Biochemist: The target is a DUF2284 domain-containing protein from Dehalococcoidia.

Target sequence: MNKIKEYSKKLGIDICVEIQPAVLVPEERIRSYCEENKCGSYGRNYTCPPNVGSLDEIRERIKKYGHGYLFQYSRELDLKKDLKKLLKSKDDFHNMILKVEDYTKKEGIEDVWGLIGGNCGLCDTCAIQKDKPCRHPDKARMSLEAIGIDVVNLLDTLGLDSNFHQDRITWTGCILY

Starting minibinder: GKEEKKRELERLMEKHPSARPFIEYNMEDADEDELRAIIKVVRIFEKSGMGDKQFFKFLKEFVRFLQ

A model of the two together, with the target as the first chain:
């Protein structure tokens, strides 16, 4: 019954919590924060605003799912000097979400929507910048932040640690199914 | 090349003194791809509109927002 949860733990995901998809509330405030381009990805990736669609489209998509799991993957590192570890941990988590999606599909669930933490790092320069199709349409994923989720508030609501830690990175993502 | 990216990082450290510790720590034994990643992060900082003394505030927001 908790096969997805057990599989995620085997991959190295530290936290797996069952959620109702409705806890994911896209917010205009978060979209506006992305538009200020503080993370540097606005408009530069297929998986980042404005290229991910409107908040209303995202809200409608979320309604199509009845079940979900939220995942957290953490690594000890010094955020001031361990950029290589930081970026590797982001990419590792992206791959873990893809593996959880694939596992969930093999368990007989046809429509699984995985959401990562952090921006898509599959390519050095996203194909959208040259007006070409995504090179990895089967692997590219949006983050929770990219669809307008206030991850700090979400974690607080779920009773999970939302504090900033200088000695640790934590990536938060989910699957909806 | 690697030497070109090192020269660019020297220019970035001059322009943004608060980013110097981050750049220097990550440059050590870095290959060309790693140097490119460092440059990318500092360029994002430049575009953020934050002041030159605020690199670590920027970095915290960059990481927190991506989480």
């Amino acid at each position: 019954m908790n096969k997805i949860k057990e599989y995620s733990k085997k991959l190295g995901i530290d936290i797996c919590v069952e959620i109702q998809p409705a806890v994911l509330v896209p917010e205009e405030r978060i979209r506006s924060y992305c538009e200020e381009n503080k993370c540097g990805s606005y408009g530069r990736n297929y998986t980042c605003p404005p290229n991910v669609g409107s908040l209303d489209e995202i809200r409608e998509r979320i309604k199509k799912y009845g079940h979900g799991y939220l995942f957290q993957y953490s690594r000890e590192l010094d955020l001031k000097k361990d950029l290589k570890k930081l970026l590797k941990s982001k990419d590792d988590f992206h791959n873990m979400i893809l593996k959880v999606e694939d596992y969930t599909k093999k368990e007989g669930i046809e429509d699984v929507w995985g959401l990562i933490g952090g921006n898509c790092g599959l390519c050095d320069t996203c194909a959208i910048q040259k007006d070409k199709p995504c090179r990895h349409p089967d692997k590219a994923r949006m983050s929770l932040e990219a669809i307008g989720i206030d991850v700090v508030n979400l974690l607080d609501t779920l009773g999970l640690d939302s504090n900033f830690h200088q000695d640790r990175i934590t990536w938060t993502g989910c699957i909806l199914y | 090349g690697k030497e070109e990216k090192k020269r660019e990082l020297e220019r970035l450290m001059e322009k943004h003194p608060s980013a110097r510790p981050f750049i220097e720590y990550n440059m050590e034994d870095a290959d060309e791809d790693e140097l490119r990643a460092i440059i990318k992060v500092v360029r994002i900082f430049e575009k953020s509109g934050m002041g030159d003394k605020q690199f670590f505030k920027f970095l915290k927001e960059f990481v927190r927002f991506l989480q």

Structural biologist: All structures and binding changes discussed here come from computational prediction, not from laboratory measurement.

Biochemist: The first round changes binder Lys60 to Val and Phe62 to Tyr, both in helix 4. What do the original residues touch?

Structural biologist: Lys60 lies against target Phe164, while Phe62 grazes target Lys38 and Cys39. Predicted affinity rises, so this becomes the parent sequence for further replacements. Val60 keeps the Phe164 contact and Tyr62 settles against Cys39. A compact hydrophobic group may suit Phe164, though either replacement could be responsible.

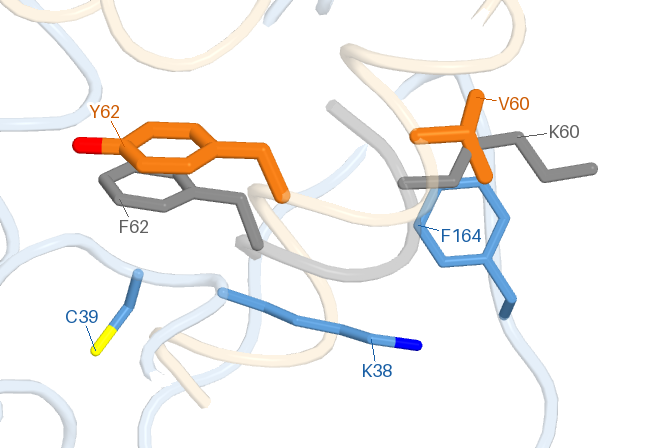
Lys60 to Val and Phe62 to Tyr near target Lys38, Cys39 and Phe164, with old side chains gray, new ones orange and target residues blue. Throughout, dashed lines are the polar contacts of just the one model drawn; a bond that most other predictions lack is treated as absent in the text.

Biochemist: What about binder Tyr25 to Leu, Ile44 to Leu and Phe65 to Ala?

Structural biologist: Tyr25, in helix 2, touches target Lys81 and hydrogen-bonds to Asp82. Ile44, in helix 3, meets target Cys39, as does Phe65, in helix 4, which also reaches Tyr33 and Lys38. The result is a predicted loss, and the parent sequence stays. No reliable binding arrangement emerges. Leucine cannot make tyrosine's hydrogen bond, but the three effects are inseparable here.

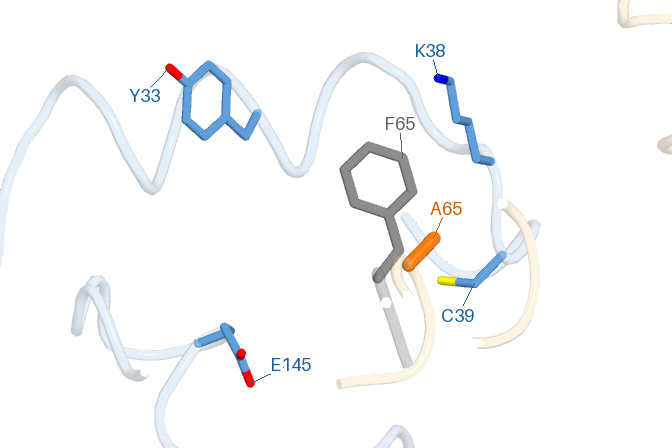
Phe65 to Ala, with target Tyr33, Lys38, Cys39 and Glu145.

Biochemist: And binder Tyr62 to Ile with Arg64 to Ser?

Structural biologist: They rest on target Cys39 and Phe164, respectively. Predicted affinity falls sharply, and both replacements are dropped. The placement is too uncertain to read contacts from, but the smaller side chains may cover those residues less well.

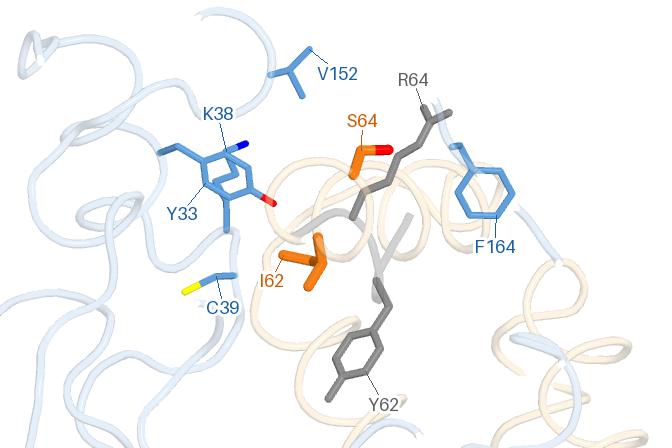
Tyr62 to Ile and Arg64 to Ser, with target Tyr33, Lys38, Cys39, Val152 and Phe164.

Biochemist: How does binder Phe56 to Glu fare?

Structural biologist: Phe56, in helix 4, leans on target Lys80. The replacement is predicted to be advantageous and is kept. Glu56 only brushes Lys80, while binder Leu66 gains contact with target Gly118. A negative charge plausibly suits this lysine-rich loop, although no salt bridge appears.

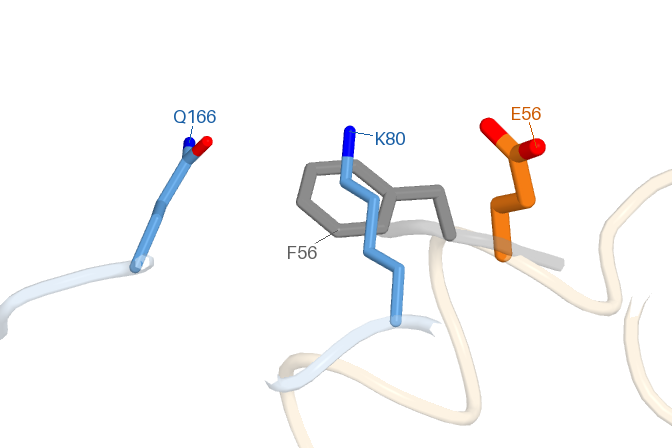
Phe56 to Glu, with target Lys80 and Gln166.

Biochemist: Next come binder Glu28 to Tyr, Glu34 to Gln and Leu59 to Lys.

Structural biologist: Glu28, in a loop, hydrogen-bonds through its backbone to target Lys84. Glu34, in helix 3, touches that same lysine, and Leu59, in helix 4, touches target Lys80. Together they bring a large predicted loss and are discarded. There is no dependable model of the complex, but removing two acids and adding a base beside target lysines probably worsens the electrostatics.

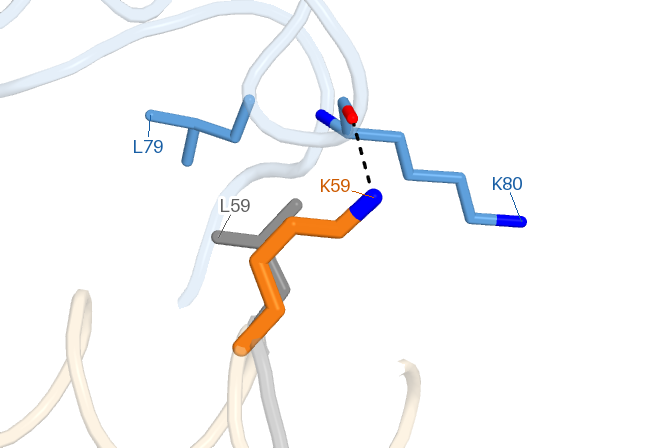
Leu59 to Lys, with target Leu79 and Lys80.

Biochemist: What happens with binder Leu66 to Gln?

Structural biologist: Leu66, in helix 4, contacts target Gly118 and Trp171, with a hydrogen bond between its backbone and that of Gly118. The modelled interface deteriorates, so leucine stays. Gln66 retains that bond and the Trp171 contact but loses the packing against Gly118. Farther away, binder Tyr25 and Asn26 lose hydrogen bonds to target Asp82 and Lys81. A polar amide seems a poorer partner for this patch.

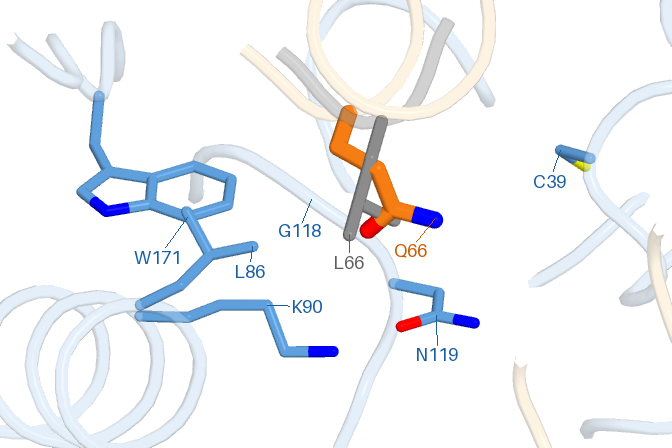
Leu66 to Gln, with target Leu86, Lys90, Gly118 and Trp171.

Biochemist: Suppose binder Phe65 to Ala is made alone?

Structural biologist: In the current parent sequence, Phe65 sits against target Cys34 and Cys39. Predicted affinity is higher, and alanine is carried forward. Ala65 touches target Lys38 and Cys39, and binder Glu61 gains a salt bridge with Lys38. Removing the ring may let the helix sit more comfortably. The second round's loss therefore probably involved its other replacements, though the background differed.

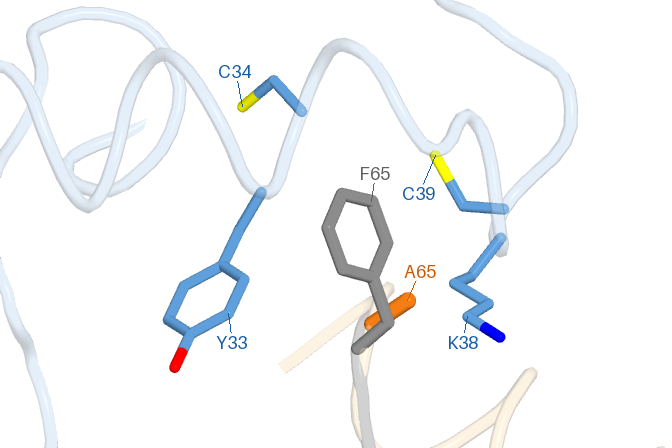
Phe65 to Ala, with target Tyr33, Cys34, Lys38 and Cys39.

Biochemist: And binder Asp33 to Ser, in helix 3?

Structural biologist: Asp33 has no persistent contact with the target. The modelled interface improves, and serine joins the parent sequence. Ser33 just reaches target Asp124, while binder Ile44 loses its contact with target Cys39. The likely benefit is less repulsion between neighbouring acids.

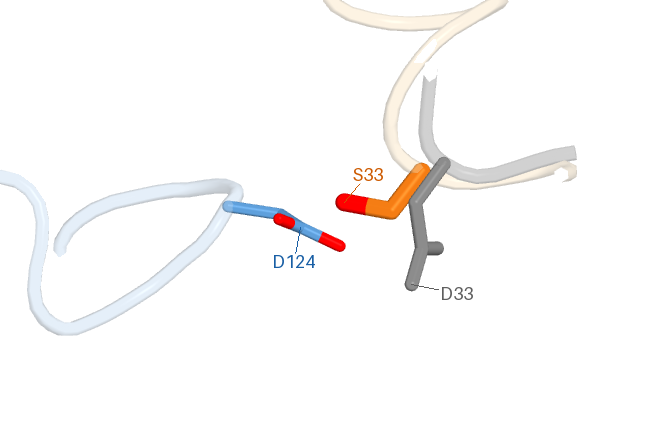
Asp33 to Ser, with target Asp124.

Biochemist: This round combines binder Val63 to Leu, Arg64 to Trp and Leu66 to Thr.

Structural biologist: Val63 touches target Leu79 and Phe164, Arg64 touches Phe164, and Leu66 meets Trp171 while bonding to the Gly118 backbone. The combination is predicted to be severely damaging and is set aside. Leu63 now contacts target Leu79 and Leu86, Trp64 contacts Val152 and Phe164, and Thr66 trades its predecessor's partners for Cys39. Binder Ala65 loses its contacts, and Gln67 its hydrogen bond to target Thr170. Added bulk, the loss of leucine, or both may displace the end of helix 4.

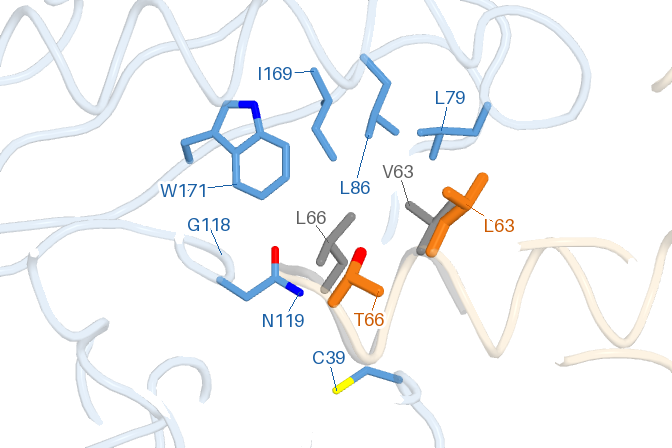
Val63 to Leu and Leu66 to Thr, with target Cys39, Leu79, Leu86, Gly118 and Trp171.

Biochemist: What of binder Lys40 to Phe, Ile44 to Leu and Val63 to Ala?

Structural biologist: Lys40, in helix 3, has no lasting target partner. Ile44 touches target Gly40, and Val63 touches Leu79 and Phe164. There is a predicted gain, and all three are retained. Phe40 lies on target Gly40, Leu44 spans Cys39 and Gly40, and Ala63 keeps Leu79. Binder Val60 also reaches target Lys80. Better coverage of the loop or a closer fit of helix 4 could explain it.

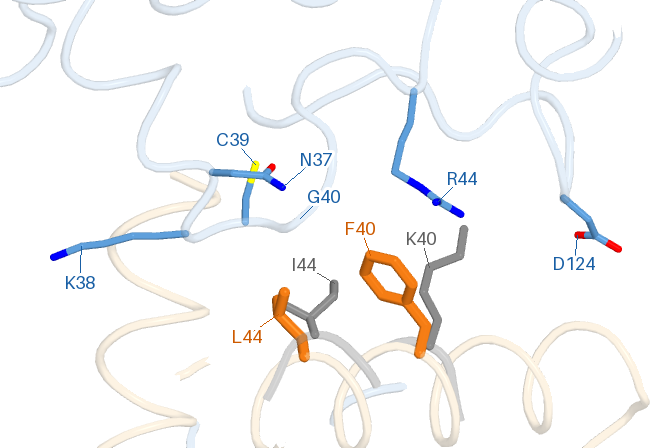
Lys40 to Phe and Ile44 to Leu, with target Cys39, Gly40, Arg44 and Asp124.

Biochemist: How about binder Asn26 to Lys, in helix 2?

Structural biologist: Asn26 hydrogen-bonds to the backbone of target Lys81, Leu83 and Lys84, and lies against Leu83. Predicted affinity is far lower, so asparagine remains. The variant has no convincing docked position. Asparagine's short amide both donates and accepts hydrogen bonds; lysine probably cannot reproduce that network, and it adds positive charge among lysines.

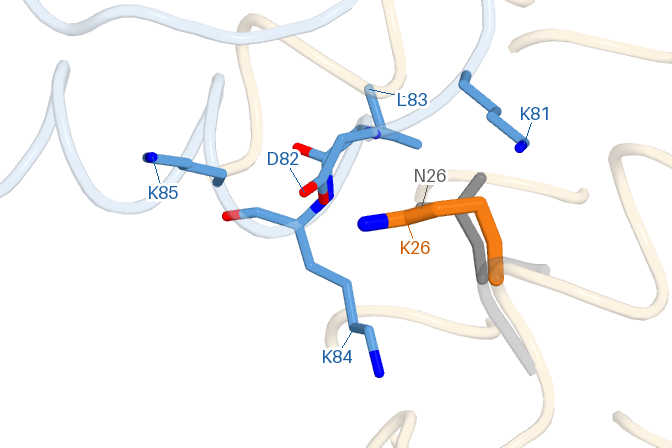
Asn26 to Lys, with the variant laid onto the earlier design's pose beside target Lys81, Asp82, Leu83, Lys84 and Lys85.

Biochemist: Now take binder Asp31 to Thr, Arg36 to Leu and Leu59 to Ala.

Structural biologist: Asp31, in a loop, makes no regular target contact. Arg36, in helix 3, forms a salt bridge with target Asp124, and Leu59 touches Lys80. Predicted affinity rises, giving a new parent sequence. Thr31 remains uninvolved, Leu36 touches Asp124 without the bridge, and Ala59 still meets Lys80. Binder Asn26, Val60 and Tyr62 gain packing against target Lys84, Leu79 and Leu86, respectively. That suggests a snugger fit, without singling out one replacement.

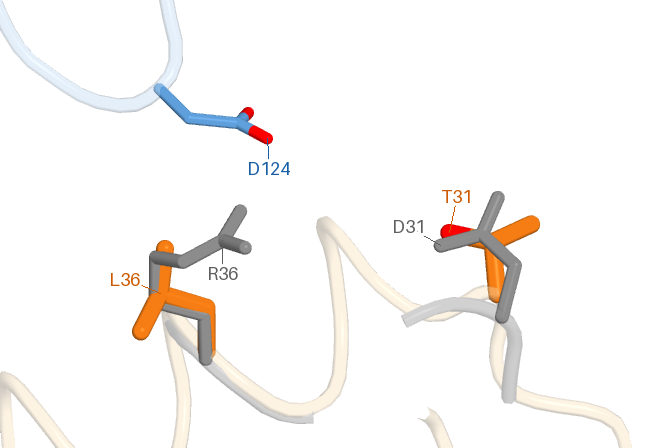
Asp31 to Thr and Arg36 to Leu, with target Asp124.

Biochemist: What does binder Leu66 to Asn do?

Structural biologist: Leu66 now contacts target Lys90, Gly118 and Trp171. The replacement is predicted to be damaging and is not kept. Asn66 holds only Trp171, and binder Tyr62 and Ala63 both lose target Leu86. As with glutamine, an amide apparently cannot supply leucine's hydrophobic packing.

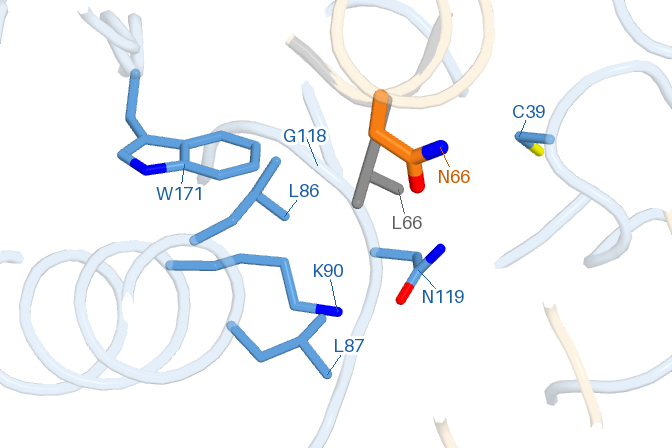
Leu66 to Asn, with target Leu86, Lys90, Gly118 and Trp171.

Biochemist: And the reversal, binder Phe40 to Lys?

Structural biologist: Phe40 rests on target Gly40. Lysine is predicted to be tolerated, with no clear change, so the parent sequence stands. Lys40 instead hydrogen-bonds to the backbone of target Asp124. One interaction may offset the other, suggesting that phenylalanine was not essential to the earlier gain.

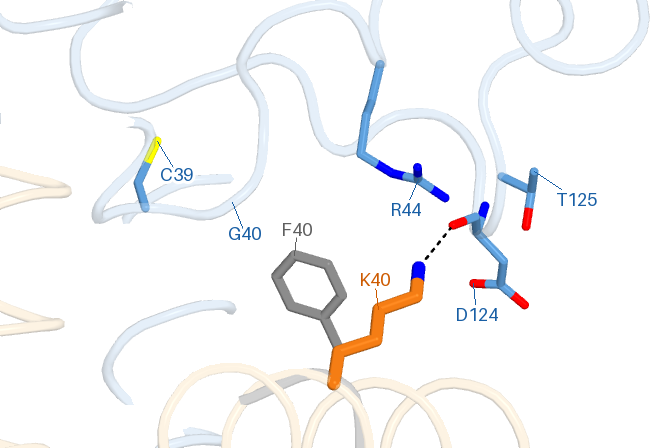
Phe40 to Lys, with target Gly40, Arg44 and Asp124.

Biochemist: What about binder Phe22 to Tyr, in helix 2?

Structural biologist: Phe22 lies against target Lys81 and Leu83. Predicted affinity is essentially unchanged, and phenylalanine stays. Tyr22 keeps both contacts and adds target Lys80, while binder Ile38 and Ala65 pick up target Leu83 and Cys39. The shared ring probably does the work, as the extra contacts bring no evident benefit.

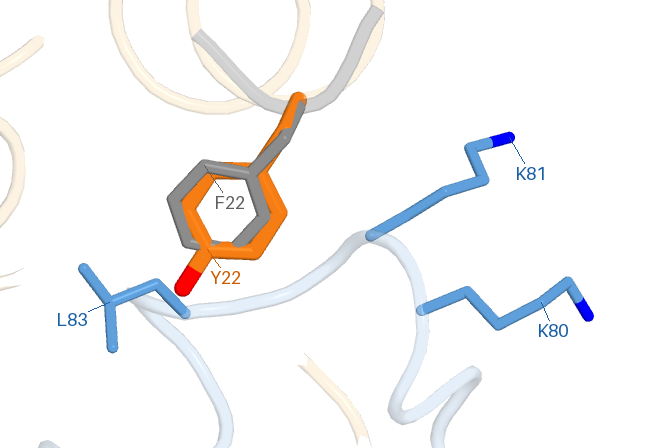
Phe22 to Tyr, with target Lys80, Lys81 and Leu83.

Biochemist: Which design comes out best overall?

Structural biologist: The one from the round that introduced Thr31, Leu36 and Ala59. Its modelled interface is confident and ranks far above the starting design's.

Final sequence: GKEEKKRELERLMEKHPSARPFIEYNMEDATESELLAIIFVVRLFEKSGMGDKQFEKFAVEYARALQ

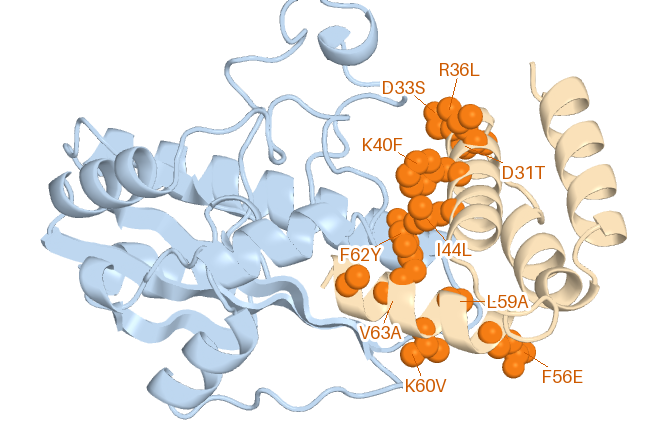
The whole final complex, with the target pale blue, the binder pale orange and side chains that differ from the start as orange spheres.

Biochemist: So what does this target want from a binder?

Structural biologist: The predictions favor two anchors: binder Asn26, hydrogen-bonding to the backbone around target Lys81 to Lys84, and hydrophobic Leu66, against target Lys90, Gly118 and Trp171. Around the first, either Phe or Tyr serves at binder position 22, and Tyr25 bonds to target Asp82.

Along helix 4, they favor Glu56 near target Lys80 and a small side chain at 65. Compact Ala59, Val60 and Ala63 fit along target Leu79 and Lys80, with Tyr62 and Arg64 covering target Cys39 and Phe164, though these five were tested only in combinations. On helix 3, neutral Ser33 suits target Asp124, ending up hydrogen-bonded to it, while position 40 accepts Phe or Lys.

The predictions argue against lysine at binder position 26, polar side chains at 66 and an acid at 33. More tentatively, they discourage crowding positions 63 and 64 or making the binder more positive opposite target Lys80 and Lys84.